The binder covered a mostly helical surface of RuvA, the Holliday junction branch migration subunit of Borreliella burgdorferi. On this surface, methionine, phenylalanine and leucine form a nonpolar patch bordered by polar and charged side chains.

Target sequence: MINKIHGKVIEKKESSLVLMTTVFEFELLVSAFCLANFNLSDKVELFTYLYTRENELKLFGFLNSDEREIFKELIGVSGVGPRAALRVLSNIRYNEFKEAIDKEDIELVSKIKGIGKKMAGKMFLHLQGKLLINSELESTGLFRFKELEESIVSMGFDRKIVNSKIREAFNLAEFANLKDSEKEQFLFKEVLKRISN

Starting 93-residue minibinder: HVVDKIAGEAEKAAAKKAKGEPGLTDEEINDLADEVDAAGLSKKEAEDLTNRVMAPPAPKLTSTAIRLFRQLMKDAKPSEYGQVIKMVLLSLQ

Predicted complex (target, then binder):
Amino acid sequence: MINKIHGKVIEKKESSLVLMTTVFEFELLVSAFCLANFNLSDKVELFTYLYTRENELKLFGFLNSDEREIFKELIGVSGVGPRAALRVLSNIRYNEFKEAIDKEDIELVSKIKGIGKKMAGKMFLHLQGKLLINSELESTGLFRFKELEESIVSMGFDRKIVNSKIREAFNLAEFANLKDSEKEQFLFKEVLKRISN
Amino acid sequence: HVVDKIAGEAEKAAAKKAKGEPGLTDEEINDLADEVDAAGLSKKEAEDLTNRVMAPPAPKLTSTAIRLFRQLMKDAKPSEYGQVIKMVLLSLQ
């Protein structure tokens, strides 16, 4: 029904953002990561999901379509509602959650408050195989350079900064045009240049 | 000889850091990088310098990092030799 909303952040609440569009204010329930990603007055574009259950009407917002699809699959699990699904996505980044499903790392998910081993097991059983196509696409983009990230962090650089600079260099048009054999070296050079500056 | 001088400075800095003392300052590193660029090194000399600067045990440098620094110098233009040495020296501090 509603795929995306483009608007300006006019209010941040504990678990939601209020977006002003042309004439309407929309309150979108969001993960903690999504909430932290934006400041007041930012112009944003969020993927949405309209939840309609038992006369309940809630609008959820997501940074990208993959995160929305994970949320939709999670709420399809018996005993998992929107609150539990948001808690998962607020404690584990969606890429890490995909990896946890692939590796059957139930412990990672069961550590989340309100998510026990039984509920985590149901999530894993339901989601196995359903996320592989999206995980493989994203993994081939960035996971391939995890060893590079660790090598730079080993030099004493902050992991969050290193990760940010890898993403910046990864999105350069020059990077996209490189031979596969040249990509790791390019990222290494660009990240070291950007961190040193 | 410039290669021996710069490798010696890197070795002295590594010895200082092993004792818990400050190594090279950013200014000293920049001066060494400028000396590399001014020296007109051959590719072979630049690669030798890179290997010698990394030779002291540096638990901060993984085998992946060492391989990547070697590859950077191998593919570098003469105008980039100082920049690569600067990156190595900064990473060792």

The binder met RuvA through helices 4 and 5 and the loop before helix 4. Each step made one or more replacements in the parent sequence, the best design up to that point. Binding was never measured; all structures and outcomes are computed predictions.

## Step 1: L68K

L68K ranked far worse than the starting design. In helix 4, Leu68 had rested against target Glu184 and Phe188; with lysine, the binder could not be placed reliably. A charge was probably poorly tolerated beside the aromatic ring.

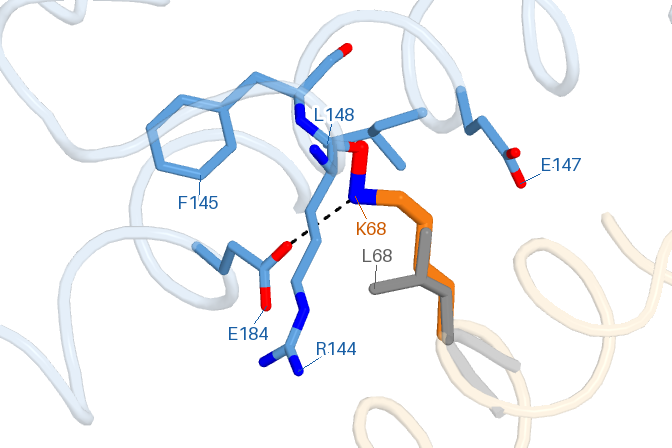
L68K near target Glu147, Leu148 and Glu184, with the old binder overlaid on the new pose (old side chain gray, new orange, target residues blue). The close-ups each come from a single predicted structure, whose polar contacts are dashed; the text goes by what most predictions agree on, which may be fewer bonds.

## Step 2: L68Y

L68Y also ranked far worse. No dependable binding arrangement emerged, suggesting that tyrosine was too bulky or polar for leucine's place against target Phe188.

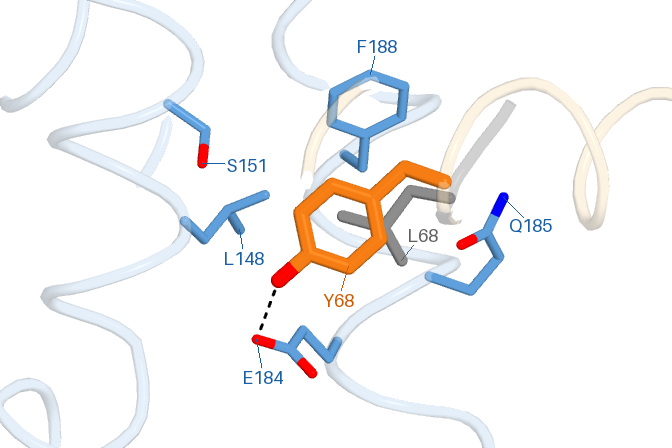
L68Y beside target Leu148, Glu184, Gln185 and Phe188.

## Step 3: T64I

Predicted affinity decreased with T64I. In helix 4, Thr64 had touched target Glu147 and Ser151 and hydrogen-bonded to the glutamate. Isoleucine, which lacks a hydroxyl, kept only Ser151, while binder Lys60, Leu61 and Phe69 lost target Met155. Either loss may have contributed.

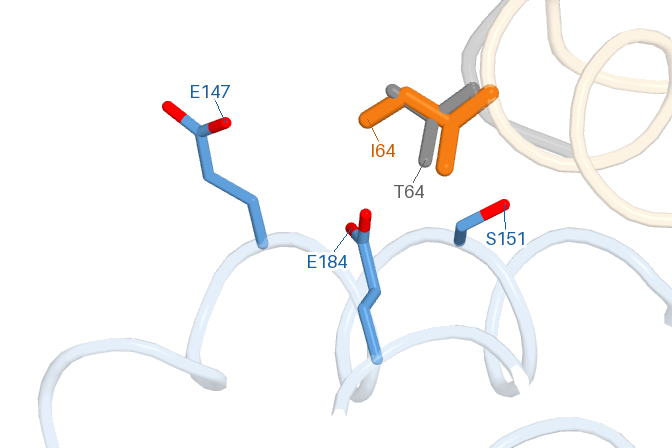
T64I with target Glu147, Ser151 and Glu184.

## Step 4: K60F, L68I, F69E

Together, K60F, L68I and F69E ranked worse. Ile68 retained leucine's partners and added target Gln185, but Phe60 in the loop only grazed target Met155. Phe69 had spanned target Met155, Phe188 and Leu192, whereas glutamate reached only Phe188. The binder shifted, bringing its Ser63 to target Asn37, Phe38 and Glu45. Charge on the nonpolar patch was a plausible cause, though not an isolated one.

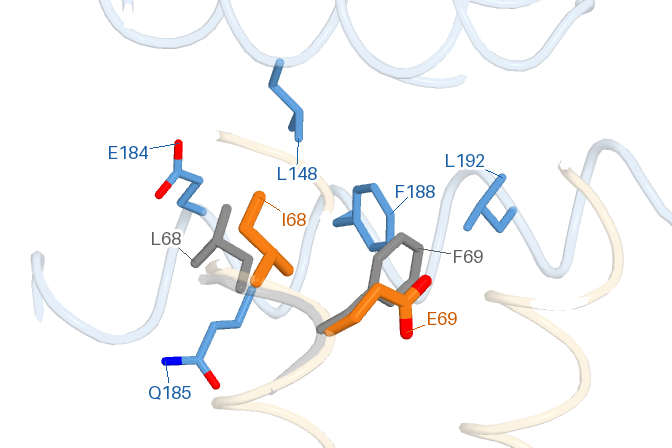
L68I and F69E near target Glu184, Phe188 and Leu192, with the old binder overlaid on the new pose.

## Step 5: A65S

A65S decreased predicted affinity. Both side chains only brushed target Ser151, Met155 and Phe188, although neighbouring Thr64 stopped packing against target Glu147. The added hydroxyl may have been costly to shield from water without a bonding partner.

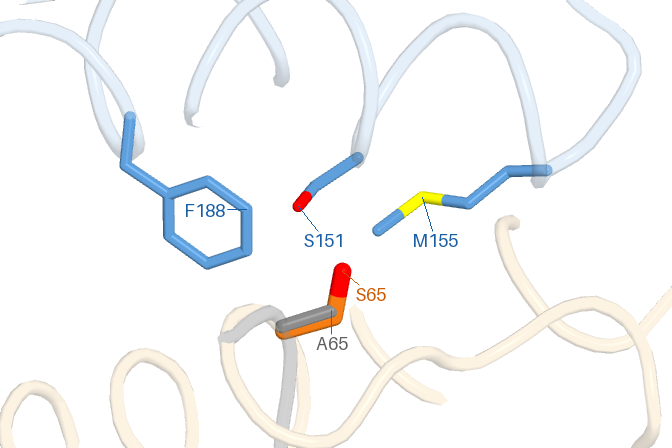
A65S facing target Ser151, Met155 and Phe188.

## Step 6: T64Y

T64Y ranked better and gave the new parent sequence. Tyrosine exchanged threonine's hydrogen bond to target Glu147 for one to Glu184, and lay against both glutamates and Leu148. Its longer reach probably helped. Elsewhere, binder Leu90 gained target Phe157 and Ser196, while Lys60 left target Met155.

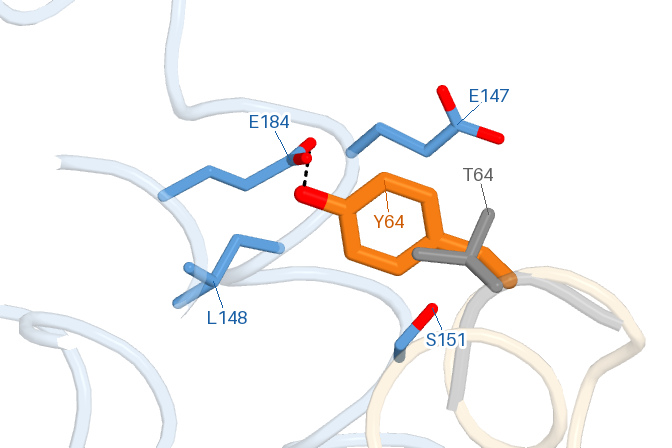
T64Y among target Glu147, Leu148, Ser151 and Glu184.

## Step 7: M87W

With M87W, predicted affinity increased slightly, and the replacement was carried forward. In helix 5, tryptophan kept methionine's contacts with target Lys189, Leu192 and Lys193 and added a hydrogen bond to Ser196, which binder Leu90 no longer touched. The broad ring seemed suited to the leucine and the lysines' hydrocarbon stems.

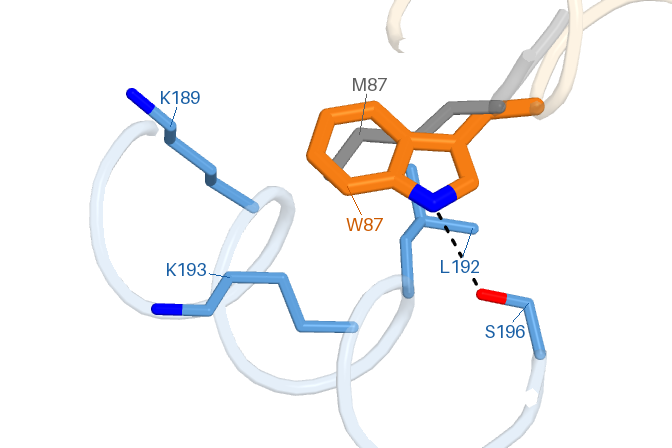
M87W against target Lys189, Leu192, Lys193 and Ser196.

## Step 8: W87Y

W87Y left the ranking about level, so Trp87 stayed. Tyrosine held target Leu192 and Lys193 but lost Lys189 and the bond to Ser196, which binder Leu90 touched again. That hydrogen bond appeared dispensable when another aromatic ring filled the site.

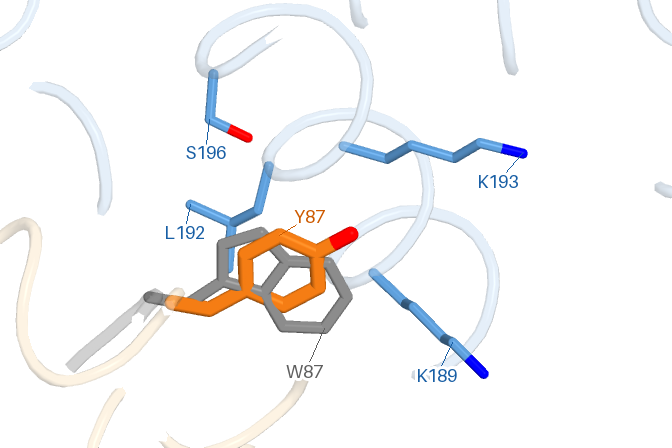
W87Y beside target Lys189, Leu192, Lys193 and Ser196.

## Step 9: E28M, D48E, Y64T

The combination of E28M, D48E and Y64T ranked slightly better and became the parent sequence. Positions 28 and 48, in helices 2 and 3, had no lasting contact with RuvA before or after. Restored Thr64 gave up target Leu148 and Glu184 and recovered Ser151 and the Glu147 hydrogen bond, while binder Leu68 gained target Gln185. Since tyrosine had earlier outranked threonine, the contacts did not readily explain the gain.

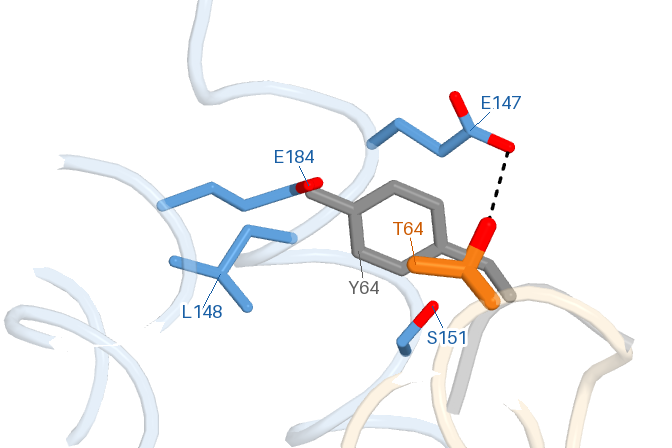
Y64T among target Glu147, Leu148, Ser151 and Glu184.

## Step 10: L32K, P57A, W87T

Predicted affinity decreased sharply with L32K, P57A and W87T. Only position 87 steadily contacted RuvA, and threonine there retained just target Leu192. Lost coverage was a likely cause, although Lys32 in helix 2 or Ala57 in the loop could have disturbed the binder's fold.

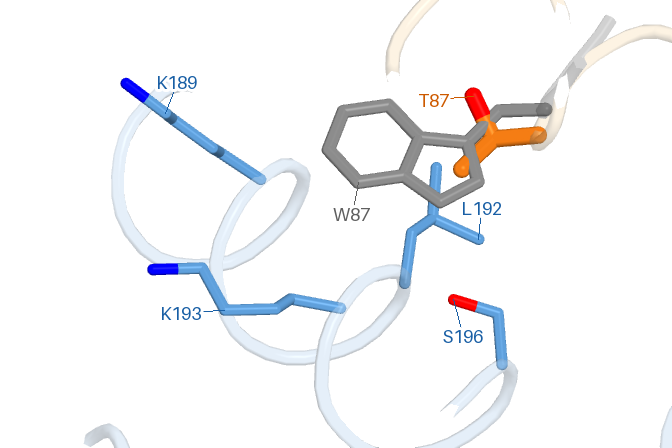
W87T near target Lys189, Leu192, Lys193 and Ser196.

## Step 11: R67N

R67N made little difference to the ranking and was not kept. Arg67 in helix 4 had formed a salt bridge with target Glu184, whereas asparagine found no steady partner. Either the bridge contributed little, or new contacts, such as binder Ser91 with target Met155, offset its loss.

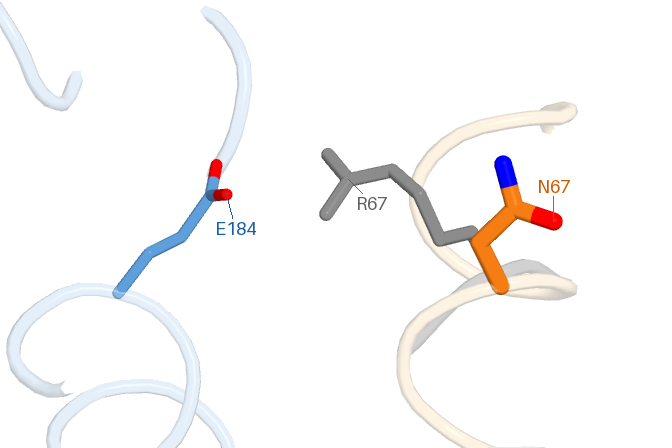
R67N opposite target Glu184.

## Step 12: L68T

L68T ranked far below the parent sequence. Leucine had contacted target Glu184, Gln185 and Phe188, but the threonine variant had no trustworthy placement. Its side chain was probably too short and polar to substitute.

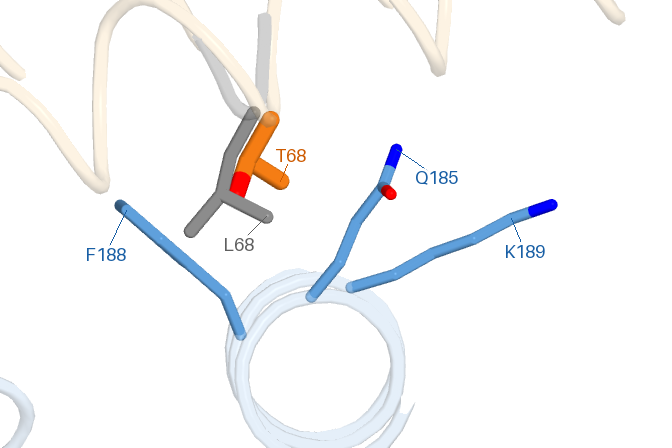
L68T near target Gln185, Phe188 and Lys189, with the old binder overlaid on the new pose.

## Step 13: E9D, E27K, F69L

The variant carrying E9D, E27K and F69L ranked worse. Positions 9 and 27 made no persistent contact with RuvA. Leu69 kept target Met155 and Phe188 but missed Leu192, and nearby loop contacts rearranged. The shorter reach may have mattered, though it was not tested alone.

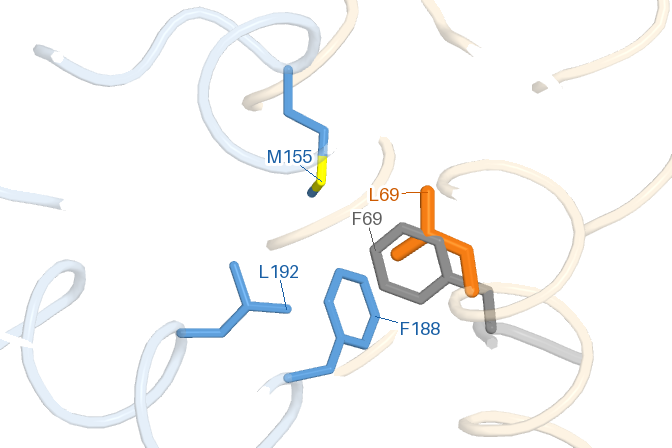
F69L facing target Met155, Phe188 and Leu192.

## Step 14: F69V

F69V decreased predicted affinity. Valine touched only target Phe188, losing Met155 and Leu192. Binder Ala65 gained target Ser151 and Met155, apparently without compensating. Nonpolar character alone therefore seemed insufficient at position 69, where size also counted.

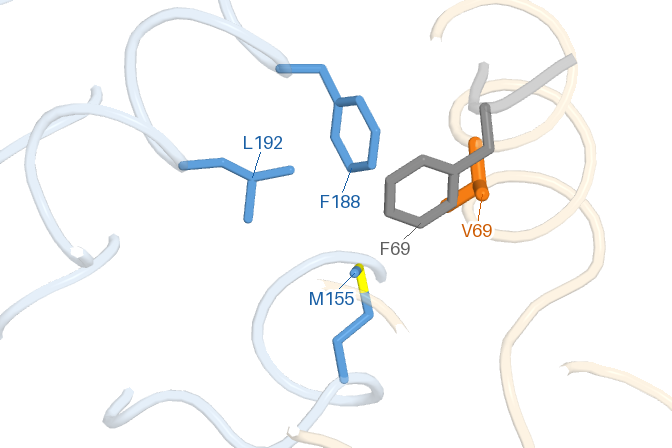
F69V with target Met155, Phe188 and Leu192.

## Step 15: L68Y

Repeated in the current parent sequence, L68Y ranked far worse. This time tyrosine kept leucine's partners, added target Leu148, and hydrogen-bonded to Glu184 and, through its backbone, Gln185. However, the salt bridges from binder Arg67 and Glu80 to target Glu184 and Lys189 disappeared. Accommodating the ring may have strained the surrounding interface.

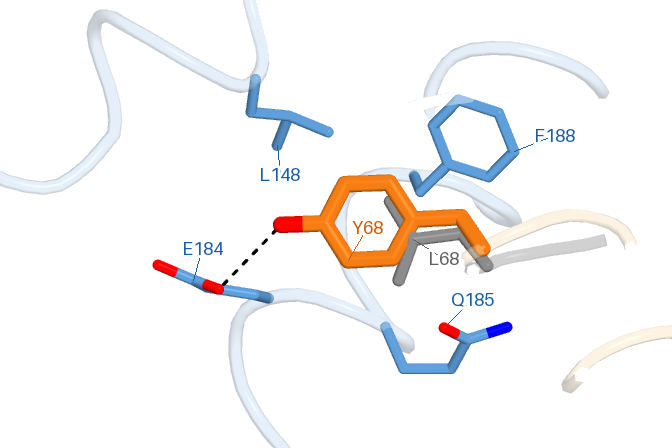
L68Y among target Leu148, Glu184, Gln185 and Phe188.

## Step 16: F69R, Q71D, L90M

F69R, Q71D and L90M together brought a large decrease in predicted affinity. Phe69 had covered the nonpolar patch, while Gln71 and Leu90 had touched target Gln185 and Phe157, respectively. The new complex was too uncertain to assign contacts. Arginine's charge was a plausible cause, but the replacements could not be separated.

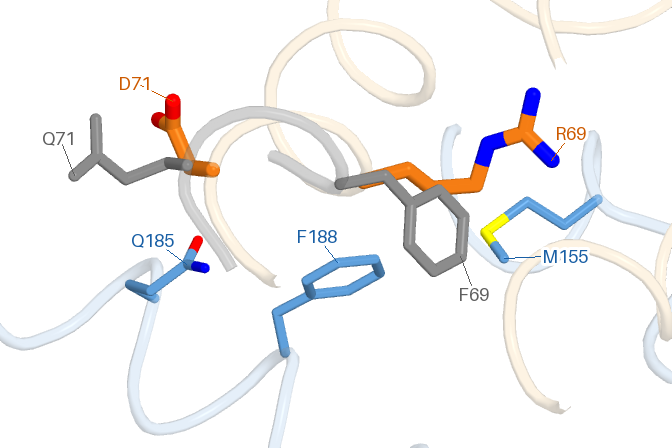
F69R and Q71D near target Met155, Gln185 and Phe188, with the old binder overlaid on the new pose.

## Step 17: P57A

Predicted affinity was essentially unchanged by P57A, which was not retained. Neither residue at this loop position steadily engaged RuvA. This suggested that the decrease in step 10 arose from W87T, L32K or both.

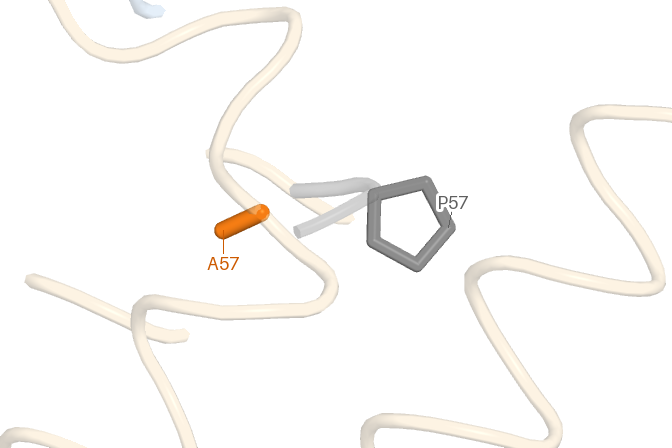
P57A, with the old binder overlaid on the new pose and no target residue near enough to draw.

## Step 18: W87D

W87D ranked far worse. Aspartate only skimmed target Leu192 and Ser196 and formed no salt bridge with Lys189 or Lys193, both of which tryptophan had covered. These lysines appeared more useful here as a packing surface than as charge partners.

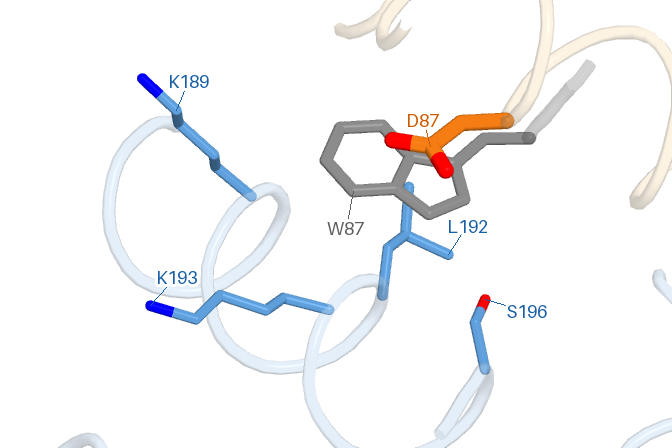
W87D near target Lys189, Leu192, Lys193 and Ser196.

## Step 19: L68Y, Q71R, W87Y

Combining L68Y, Q71R and W87Y greatly decreased predicted affinity. Tyr68 again hydrogen-bonded to target Glu184, and binder Arg67 lost its salt bridge. Arg71 preserved contact with target Gln185, and Tyr87 with target Leu192 and Lys193. The earlier single replacements pointed to L68Y, although Q71R was never tested alone.

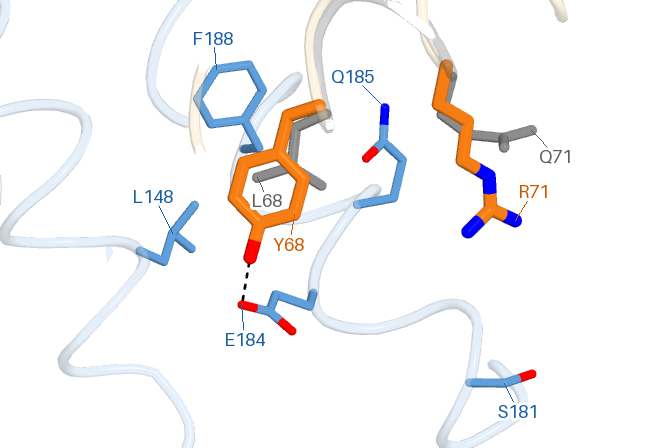
L68Y and Q71R beside target Leu148, Glu184, Gln185 and Phe188.

## Final design

The best design came from step 9. It carried E28M, D48E and M87W, had a confidently predicted interface, and ranked far better than the start.

Final sequence: HVVDKIAGEAEKAAAKKAKGEPGLTDEMINDLADEVDAAGLSKKEAEELTNRVMAPPAPKLTSTAIRLFRQLMKDAKPSEYGQVIKWVLLSLQ

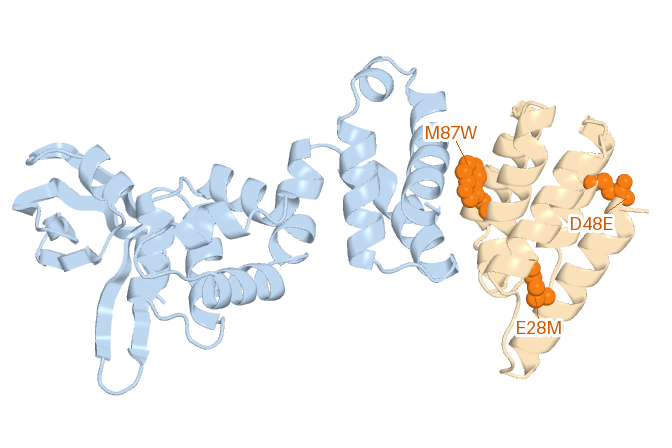
The final complex, with RuvA pale blue, the binder pale orange and side chains differing from the start as orange spheres.

The predictions favored an interface carried by three binder positions: leucine at 68 against target Phe188, phenylalanine at 69 across target Met155, Phe188 and Leu192, and a large aromatic residue at 87 over target Leu192 and Lys193. Position 64 suited threonine or tyrosine, each able to hydrogen-bond to a target glutamate. Binder Leu61, Leu72 and Leu90 extended the packing, and Thr62, Asp75 and Glu80 supplied polar bonds, though none was tested alone; Arg67 was replaceable. The predictions disfavored charged, polar or bulkier residues at 68, smaller ones at 69, isoleucine at 64, serine at 65 and aspartate at 87. Combined replacements also argued, less directly, against charge at 69 and threonine at 87.